Nanobody variants against a Paraburkholderia carboxypeptidase regulatory-like domain

The starting design is a 115-residue nanobody (VHH) that finds no well-defined position on its target, a carboxypeptidase regulatory-like domain-containing protein from Paraburkholderia. The target sequence may represent one domain of that protein.

Target sequence: MPGSDIPVGHDRGIAYVTGGVGQDEATALRRLAPGYSMRATFTTASGEFLSGVAVQIFGSDGKVVFAGTSAGPYLFARLPSGHYRVVASFDGVQRTRALYVPMRGSVRFTLTWPTSRAASSN

Starting nanobody: EVQLVESGGGLVQTGDSLRLSCAASGSLTSGYVMAWFRQAPGKQRELVARVLNADNAFYADFAKVRFTISRDTAKQTVYLQMSSLRPEDTAVYYCAVYTGIYLYWGQGTQVTVSS

Modelled complex:
Amino acid sequence: MPGSDIPVGHDRGIAYVTGGVGQDEATALRRLAPGYSMRATFTTASGEFLSGVAVQIFGSDGKVVFAGTSAGPYLFARLPSGHYRVVASFDGVQRTRALYVPMRGSVRFTLTWPTSRAASSN
Amino acid sequence: EVQLVESGGGLVQTGDSLRLSCAASGSLTSGYVMAWFRQAPGKQRELVARVLNADNAFYADFAKVRFTISRDTAKQTVYLQMSSLRPEDTAVYYCAVYTGIYLYWGQGTQVTVSS
């Protein structure tokens, strides 16, 4: 039976949900996805799901509009339409992505980390 | 390597409370997620609850009124406070830790709820 209530977080006025630990939570997040204009997935290059990713999102003026930590492989945010830069960090490795959030609809993307753990202690 | 040690399981009566504990050994980076799962005889393992921090916890429907997940970050320990226990809560309860790509499991602790 899917868990029904994913916590809705807020940061700087941006609503977001995160999780995906276990099949029931992942199913619940898929049901919520249409309410979120930005939908991020965090994986390794070989496709394993990541958790604990630190996320910052910058607006076109360079200011931080959102900061949060993922509680599983998914993080969905309700961003206004516009241009953004996502900076996500895991284990000392940073990934960036330029986004356009449309006035109607959503943007979906995956950020991918290398599978090697040897570089994590630098 | 991370090792998980559960404790607090046992035989209790309907209506009782029980607190499960799980301590993780080894170094964990910040941002790890701790969770409880359960597996009843003949059923698939199911999430009970998971917690990132005090403001970010998720509960399965059967758990959200009667169970509380919490953690002690200094001790790398997660707790599950179970109240108003029912026979259908009988299961092996497993601790889990998600850190990056790794998912670690404990050996499980039996909870049996008699009428």

All structures here are computed, and every statement about binding is a prediction drawn from the modeled interface, not a measurement. Residues are numbered sequentially along each chain, without an antibody numbering scheme. Each candidate carries replacements in the nanobody and is compared with the reference, the best design up to that point.

The first candidate combines F58Y in CDR2 with Y98F and L103I in CDR3, and is predicted to bind far better than the start. A defined pose emerges, in which Tyr58 lies against target Ile6 and Glu25 and hydrogen-bonds to the Glu25 backbone. Phe98 rests on target Val21, while Ile103 makes no consistent contact. The added hydroxyl at 58 and the less polar ring at 98 plausibly suit these surfaces, but their contributions cannot be separated. All three replacements are carried forward in the new reference.

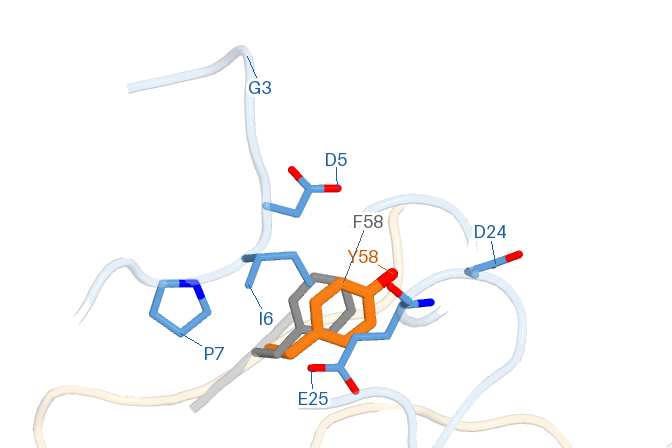
F58Y near target Ile6 and Glu25, with the old side chain in gray, the new one in orange and target residues in blue. Only one of the repeated predictions is pictured each time, with dashes for its possible hydrogen bonds; the text follows the consensus of the predictions, so the two can differ.

With L52T, F98Y and T99Q, predicted affinity decreases sharply. In CDR2, Leu52 touches target Thr69 and Ala71, whereas the shorter, more polar Thr52 keeps only Ala71. Tyr98 still meets target Val21, and Gln99, like the threonine before it, only grazes target Ser51 and Phe90. Elsewhere, binder Ser30 loses contact with Phe90 and binder Arg50 with Val21. The interface appears to loosen, though no one replacement can be blamed.

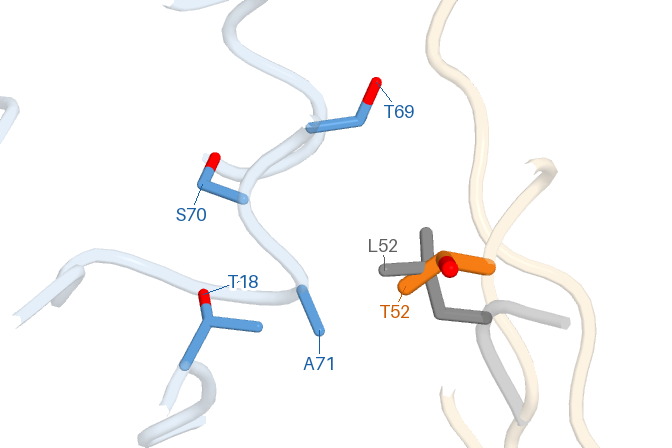
L52T beside target Thr69 and Ala71.

Y58Q alone is predicted to bind much worse. Gln58 gives up the tyrosine's contacts with target Ile6 and Glu25, instead touching Pro7 and Gly9 and hydrogen-bonding to the Pro7 backbone. The pose shifts, bringing binder Ser30, Val33 and Leu47 onto target Asp91, Thr69 and Pro7, respectively. Binder Arg50 leaves target Val21, and Leu52 leaves Thr69 and Ala71. A hydrogen-bonding group without the ring seems insufficient to hold the earlier arrangement.

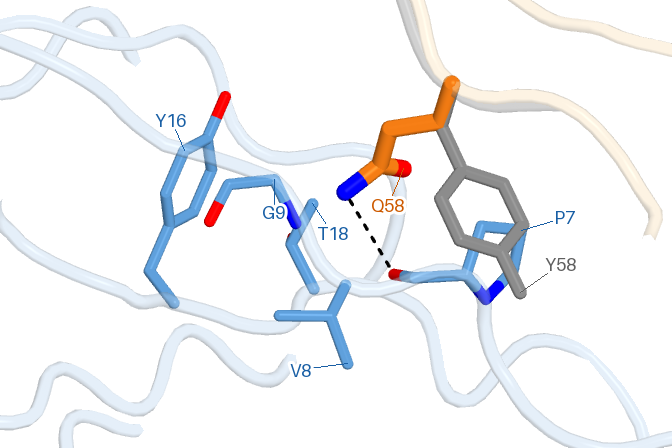
Y58Q near target Pro7 and Gly9, with the old binder laid onto the new pose.

Computed binding goes down steeply for G31A, R50Q and A57I, and no reliable pose remains. In the reference, Gly31 of CDR1 lightly touches target Ser51, Gly52, Thr69 and Phe90, and Ala57 of CDR2 brushes target Asp5 and Pro7. Arg50, also in CDR2, does more: it forms a salt bridge with target Glu25, hydrogen-bonds to the Thr18 backbone and lies against Val21. Losing its charge is a likely cost, although the two enlarged side chains could also interfere.

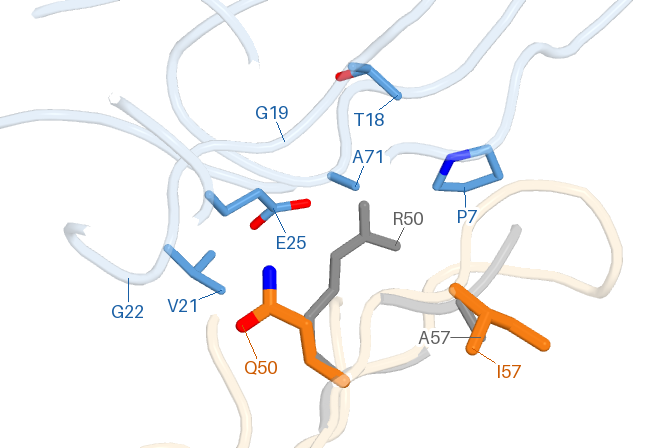
R50Q and A57I near target Pro7, Thr18, Val21 and Glu25, with the variant laid onto the earlier design's pose.

The single replacement Y58M is predicted to diminish binding greatly. The model no longer places the nanobody with confidence. Methionine is hydrophobic, but offers neither a flat ring for target Ile6 and Glu25 nor a hydroxyl for the Glu25 backbone. Taken with the glutamine result, this suggests that the site favors tyrosine's combination of rigid shape and polar tip.

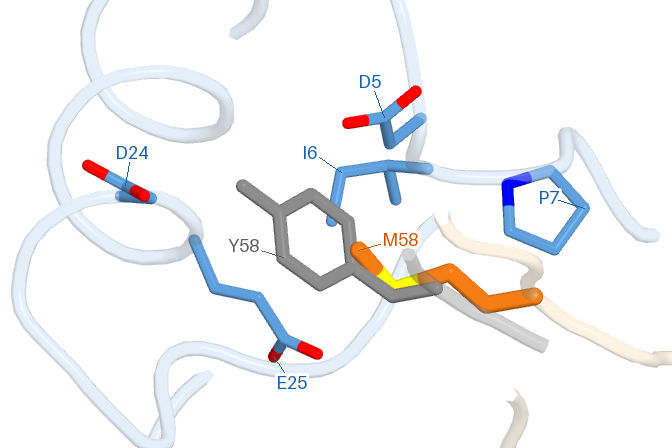
Y58M beside target Ile6 and Glu25.

For S30F and V33P in CDR1, together with L52V, predicted binding is strongly reduced, and the pose becomes uncertain. The reference sets Ser30 against target Phe90, Val33 against Ala71, and Leu52 against Thr69 and Ala71. Phenylalanine adds considerable bulk, proline constrains the backbone and removes an amide hydrogen, and valine shortens the reach at 52. Any of these could disturb the fit.

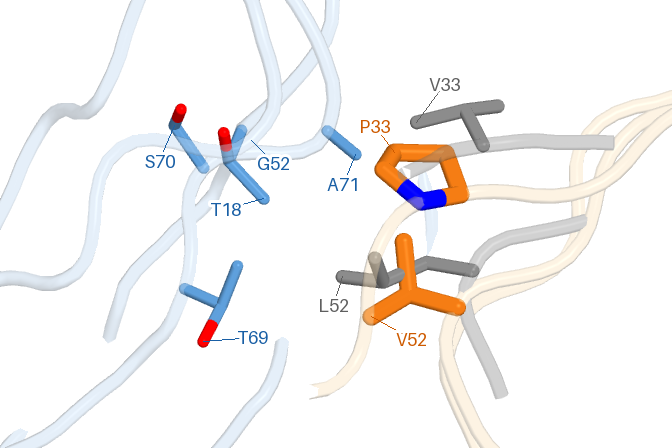
V33P and L52V near target Thr69 and Ala71.

N56F, in CDR2, is predicted to bind far worse. Asn56 contacts target Pro7, and Phe56 keeps that contact while adding Gly9 and Tyr16. The contacts do not explain the loss, but they show that covering more of the target need not improve the prediction.

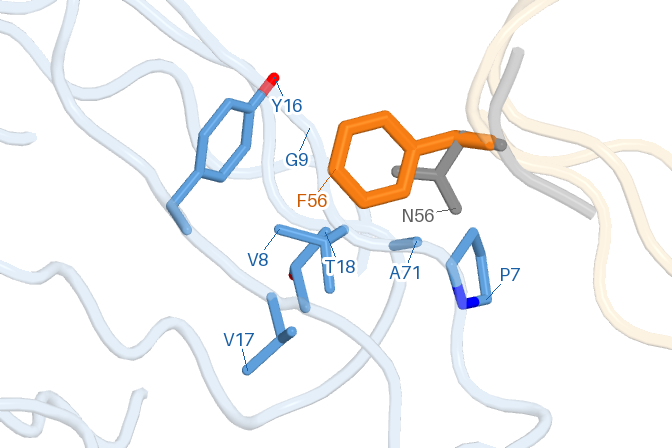
N56F near target Pro7, Gly9 and Tyr16.

When R50Q is made on its own, predicted affinity falls sharply and the nanobody has no settled pose. Glutamine can still donate hydrogen bonds, but it is shorter than arginine and cannot form the salt bridge with target Glu25. This replacement is therefore sufficient for a loss of the kind seen with G31A and A57I present. Arg50 probably serves as an anchor, tying together target Thr18, Val21 and Glu25.

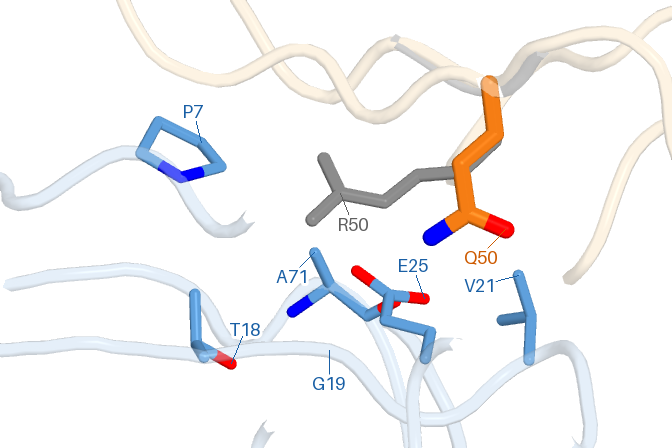
R50Q near target Thr18, Val21 and Glu25, with the variant laid onto the earlier design's pose.

With S30M, computed binding goes down, though less drastically. Met30 retains the serine's contact with target Phe90 and also reaches Asp91. A long nonpolar side chain may be a poor neighbor for that carboxylate, but the contacts alone establish no cause.

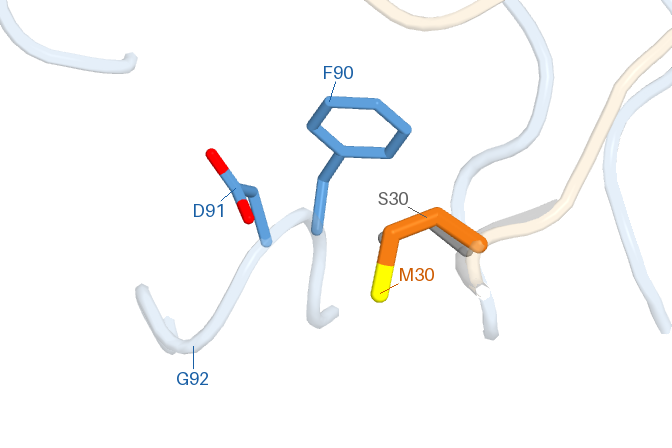
S30M beside target Phe90 and Asp91.

G100L, in CDR3, is predicted to bind much worse and leaves no dependable pose. In the reference, Gly100 forms a backbone-to-backbone hydrogen bond with target Ser51. Leucine could make the same bond in principle, so the likely difficulty is that its side chain obstructs the close approach or disfavors a loop shape open to glycine.

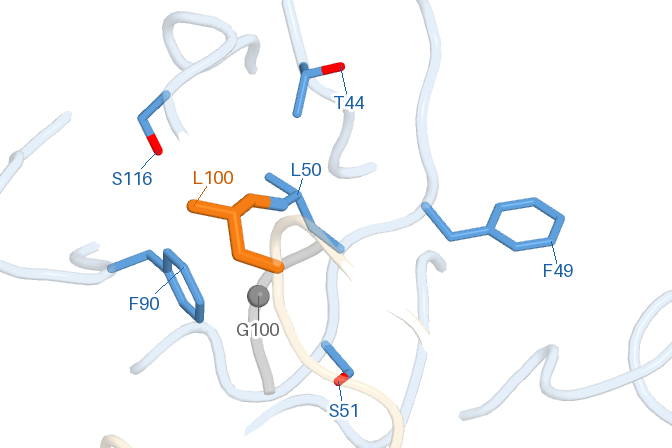
G100L near target Leu50 and Ser51.

The combination of V33I, F98Y and T99G markedly reduces predicted binding. No convincing pose is found. Isoleucine enlarges the side chain facing target Ala71, tyrosine adds a hydroxyl to the ring beside target Val21, and glycine removes a side chain that skims target Ser51 and Phe90. Crowding, added polarity and a more flexible CDR3 are all possible causes.

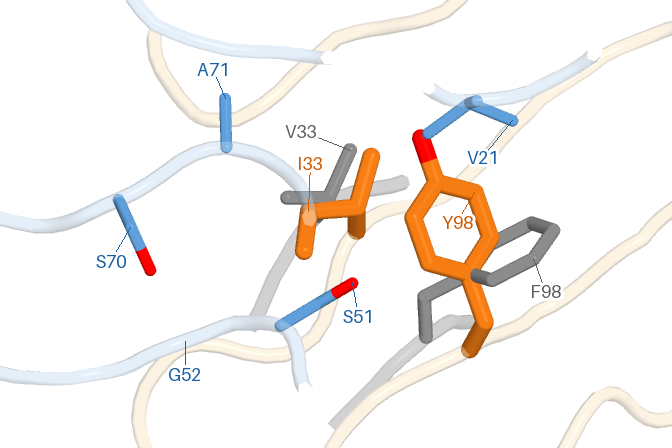
V33I and F98Y near target Ala71 and Val21.

I101A, in CDR3, is predicted to boost binding. Ile101 rests on target Leu50, whereas Ala101 makes only glancing contacts with target Thr44, Glu48, Phe49 and Leu50. Since a hydrophobic contact is given up, the gain may come from the smaller side chain letting the loop settle more comfortably, next to the Gly100 hydrogen bond. This candidate becomes the reference, adding Ala101 to Tyr58, Phe98 and Ile103.

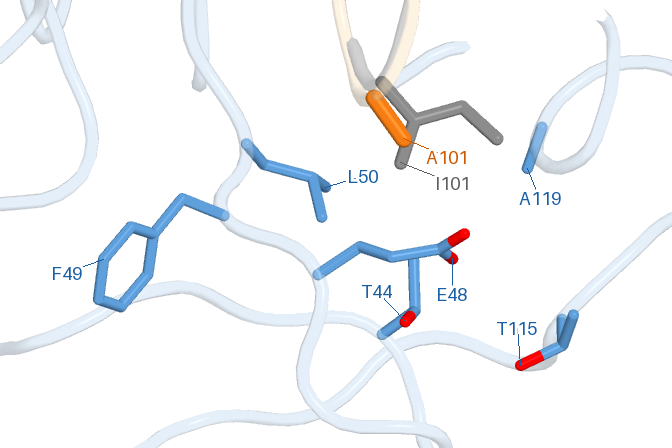
I101A near target Thr44, Glu48, Phe49 and Leu50.

Against this reference, L52T, A101I and Y102R give a large decrease in predicted affinity, with no trustworthy pose. The candidate shortens the side chain facing target Thr69 and Ala71 and restores the less favored isoleucine at 101. It also removes Tyr102 of CDR3, which lies on the helical target residues Ala118 and Ala119. Their methyl groups offer no charge partner for an arginine, though its share of the loss is unknown.

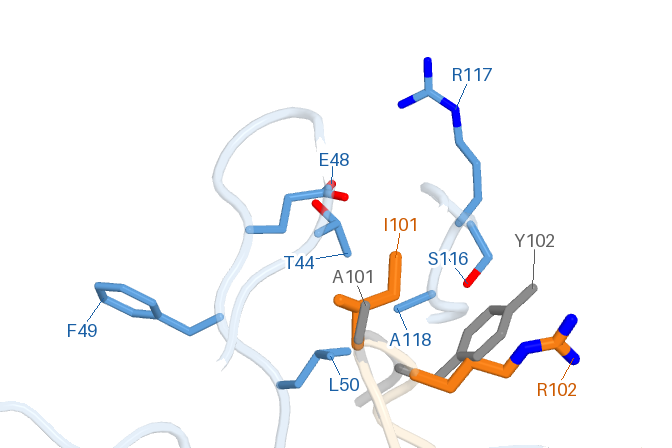
A101I and Y102R near target Leu50 and Ala118.

A candidate carrying L52T, F98Y and Y102K is predicted to bind far worse, and its placement is unresolved. Ala101 is retained here, so the loss does not require isoleucine at that position. All three replacements add polarity at largely nonpolar contacts: Leu52 with target Thr69 and Ala71, Phe98 with Val21, and Tyr102 with Ala118 and Ala119. That shared feature is a plausible explanation.

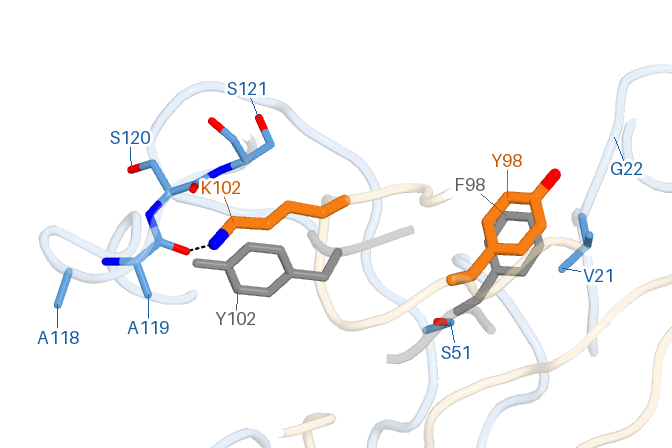
Y102K and F98Y near target Ala118, Ala119 and Val21.

Computed binding drops heavily with R50L, A57V and G100T, and the defined pose disappears. Leucine at binder position 50 might still touch target Val21, but its side chain cannot pair with Glu25 or the Thr18 backbone. Valine adds bulk near target Asp5 and Pro7, and threonine puts a branched side chain where Gly100 meets target Ser51. The result agrees with the single replacements at 50 and 100 and says little about 57.

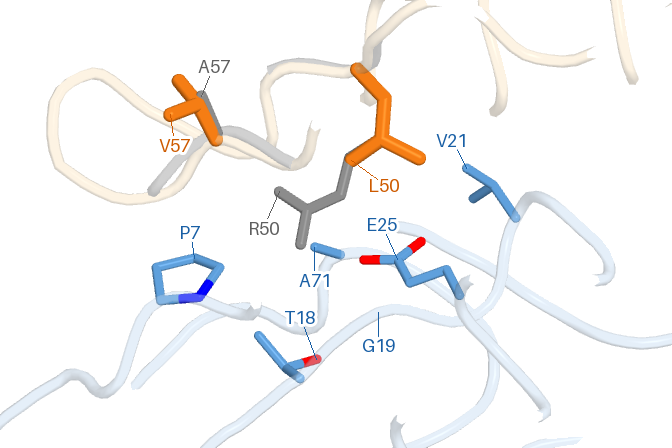
R50L and A57V near target Pro7, Thr18, Val21 and Glu25, with the variant laid onto the earlier design's pose.

For S30R, L52T and G100M, predicted binding is greatly reduced, again without a clear pose. Arginine replaces the small serine beside target Phe90, threonine trims the side chain over target Thr69 and Ala71, and methionine adds bulk at the backbone contact with target Ser51. Although the effects are confounded, the outcome fits a preference for small residues at 30 and 100.

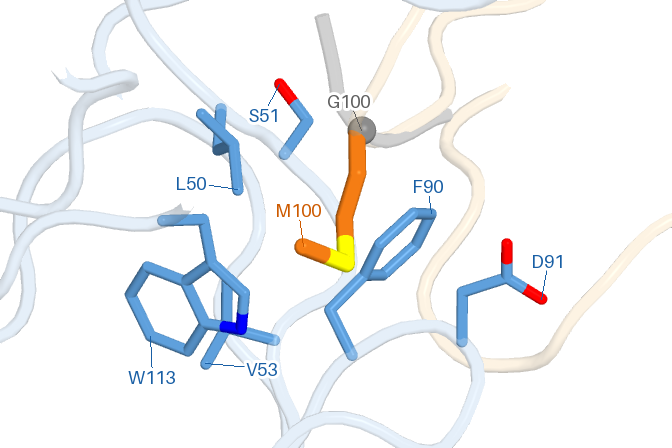
G100M near target Leu50, Ser51 and Phe90, with the variant laid onto the earlier design's pose.

F98W alone is predicted to bind much worse. Trp98 keeps the phenylalanine's contact with target Val21 and extends to target Phe49, Leu50, Ser51, Gly72 and Pro73. These additions do not account for the decline, although the larger ring may be wedged too tightly near the place where Gly100 meets the target.

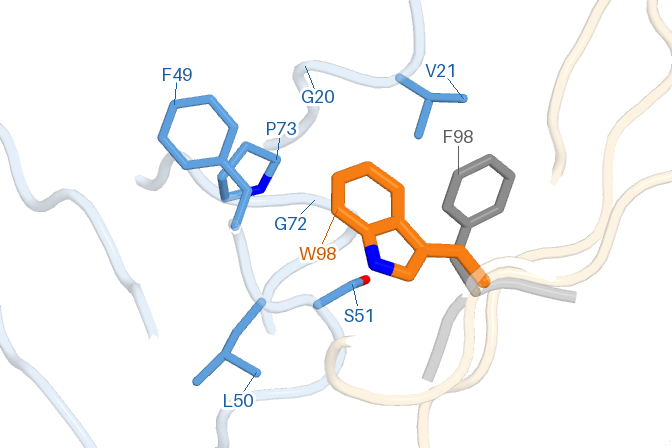
F98W among target Val21, Phe49, Leu50, Ser51, Gly72 and Pro73.

The best design overall carries F58Y, Y98F, I101A and L103I. It is predicted to bind far better than the start, with a moderately confident modeled interface.

Final nanobody: EVQLVESGGGLVQTGDSLRLSCAASGSLTSGYVMAWFRQAPGKQRELVARVLNADNAYYADFAKVRFTISRDTAKQTVYLQMSSLRPEDTAVYYCAVFTGAYIYWGQGTQVTVSS

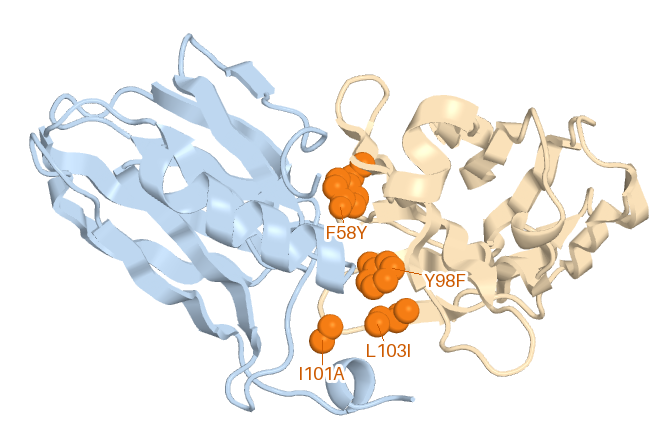
The final complex, with the target in pale blue, the binder in pale orange and side chains that differ from the start as orange spheres.

The predictions favor a binder that engages target Glu25 and its neighbors through two CDR2 residues. Position 50 calls for arginine, whose length and charge link Glu25, Val21 and the Thr18 backbone. Position 58 calls for tyrosine against Ile6 and Glu25, although its earlier backbone hydrogen bond is not evident in the final model. In CDR3, the preferred residues are phenylalanine at 98 over target Val21, glycine at 100 for backbone pairing with target Ser51, and a small alanine at 101.

Around these, binder Ser30 meets target Phe90, Val33 and Leu52 cover target Ala71, and Tyr102 lies on target Ala118 and Ala119. Nonpolar or aromatic side chains appear to suit 33, 52 and 102, but these positions are varied only in combinations. In the framework, Lys64 forms a salt bridge with target Asp5, while binder Asp61 places a like charge near that same residue; neither position is tested.

The predictions argue against removing the charge at 50 or the ring at 58, and against the bulkier side chains tried at 30, 56, 98, 100 and 101. On this target, they favor a close fit around a few well-matched residues over larger side chains that simply touch more surface.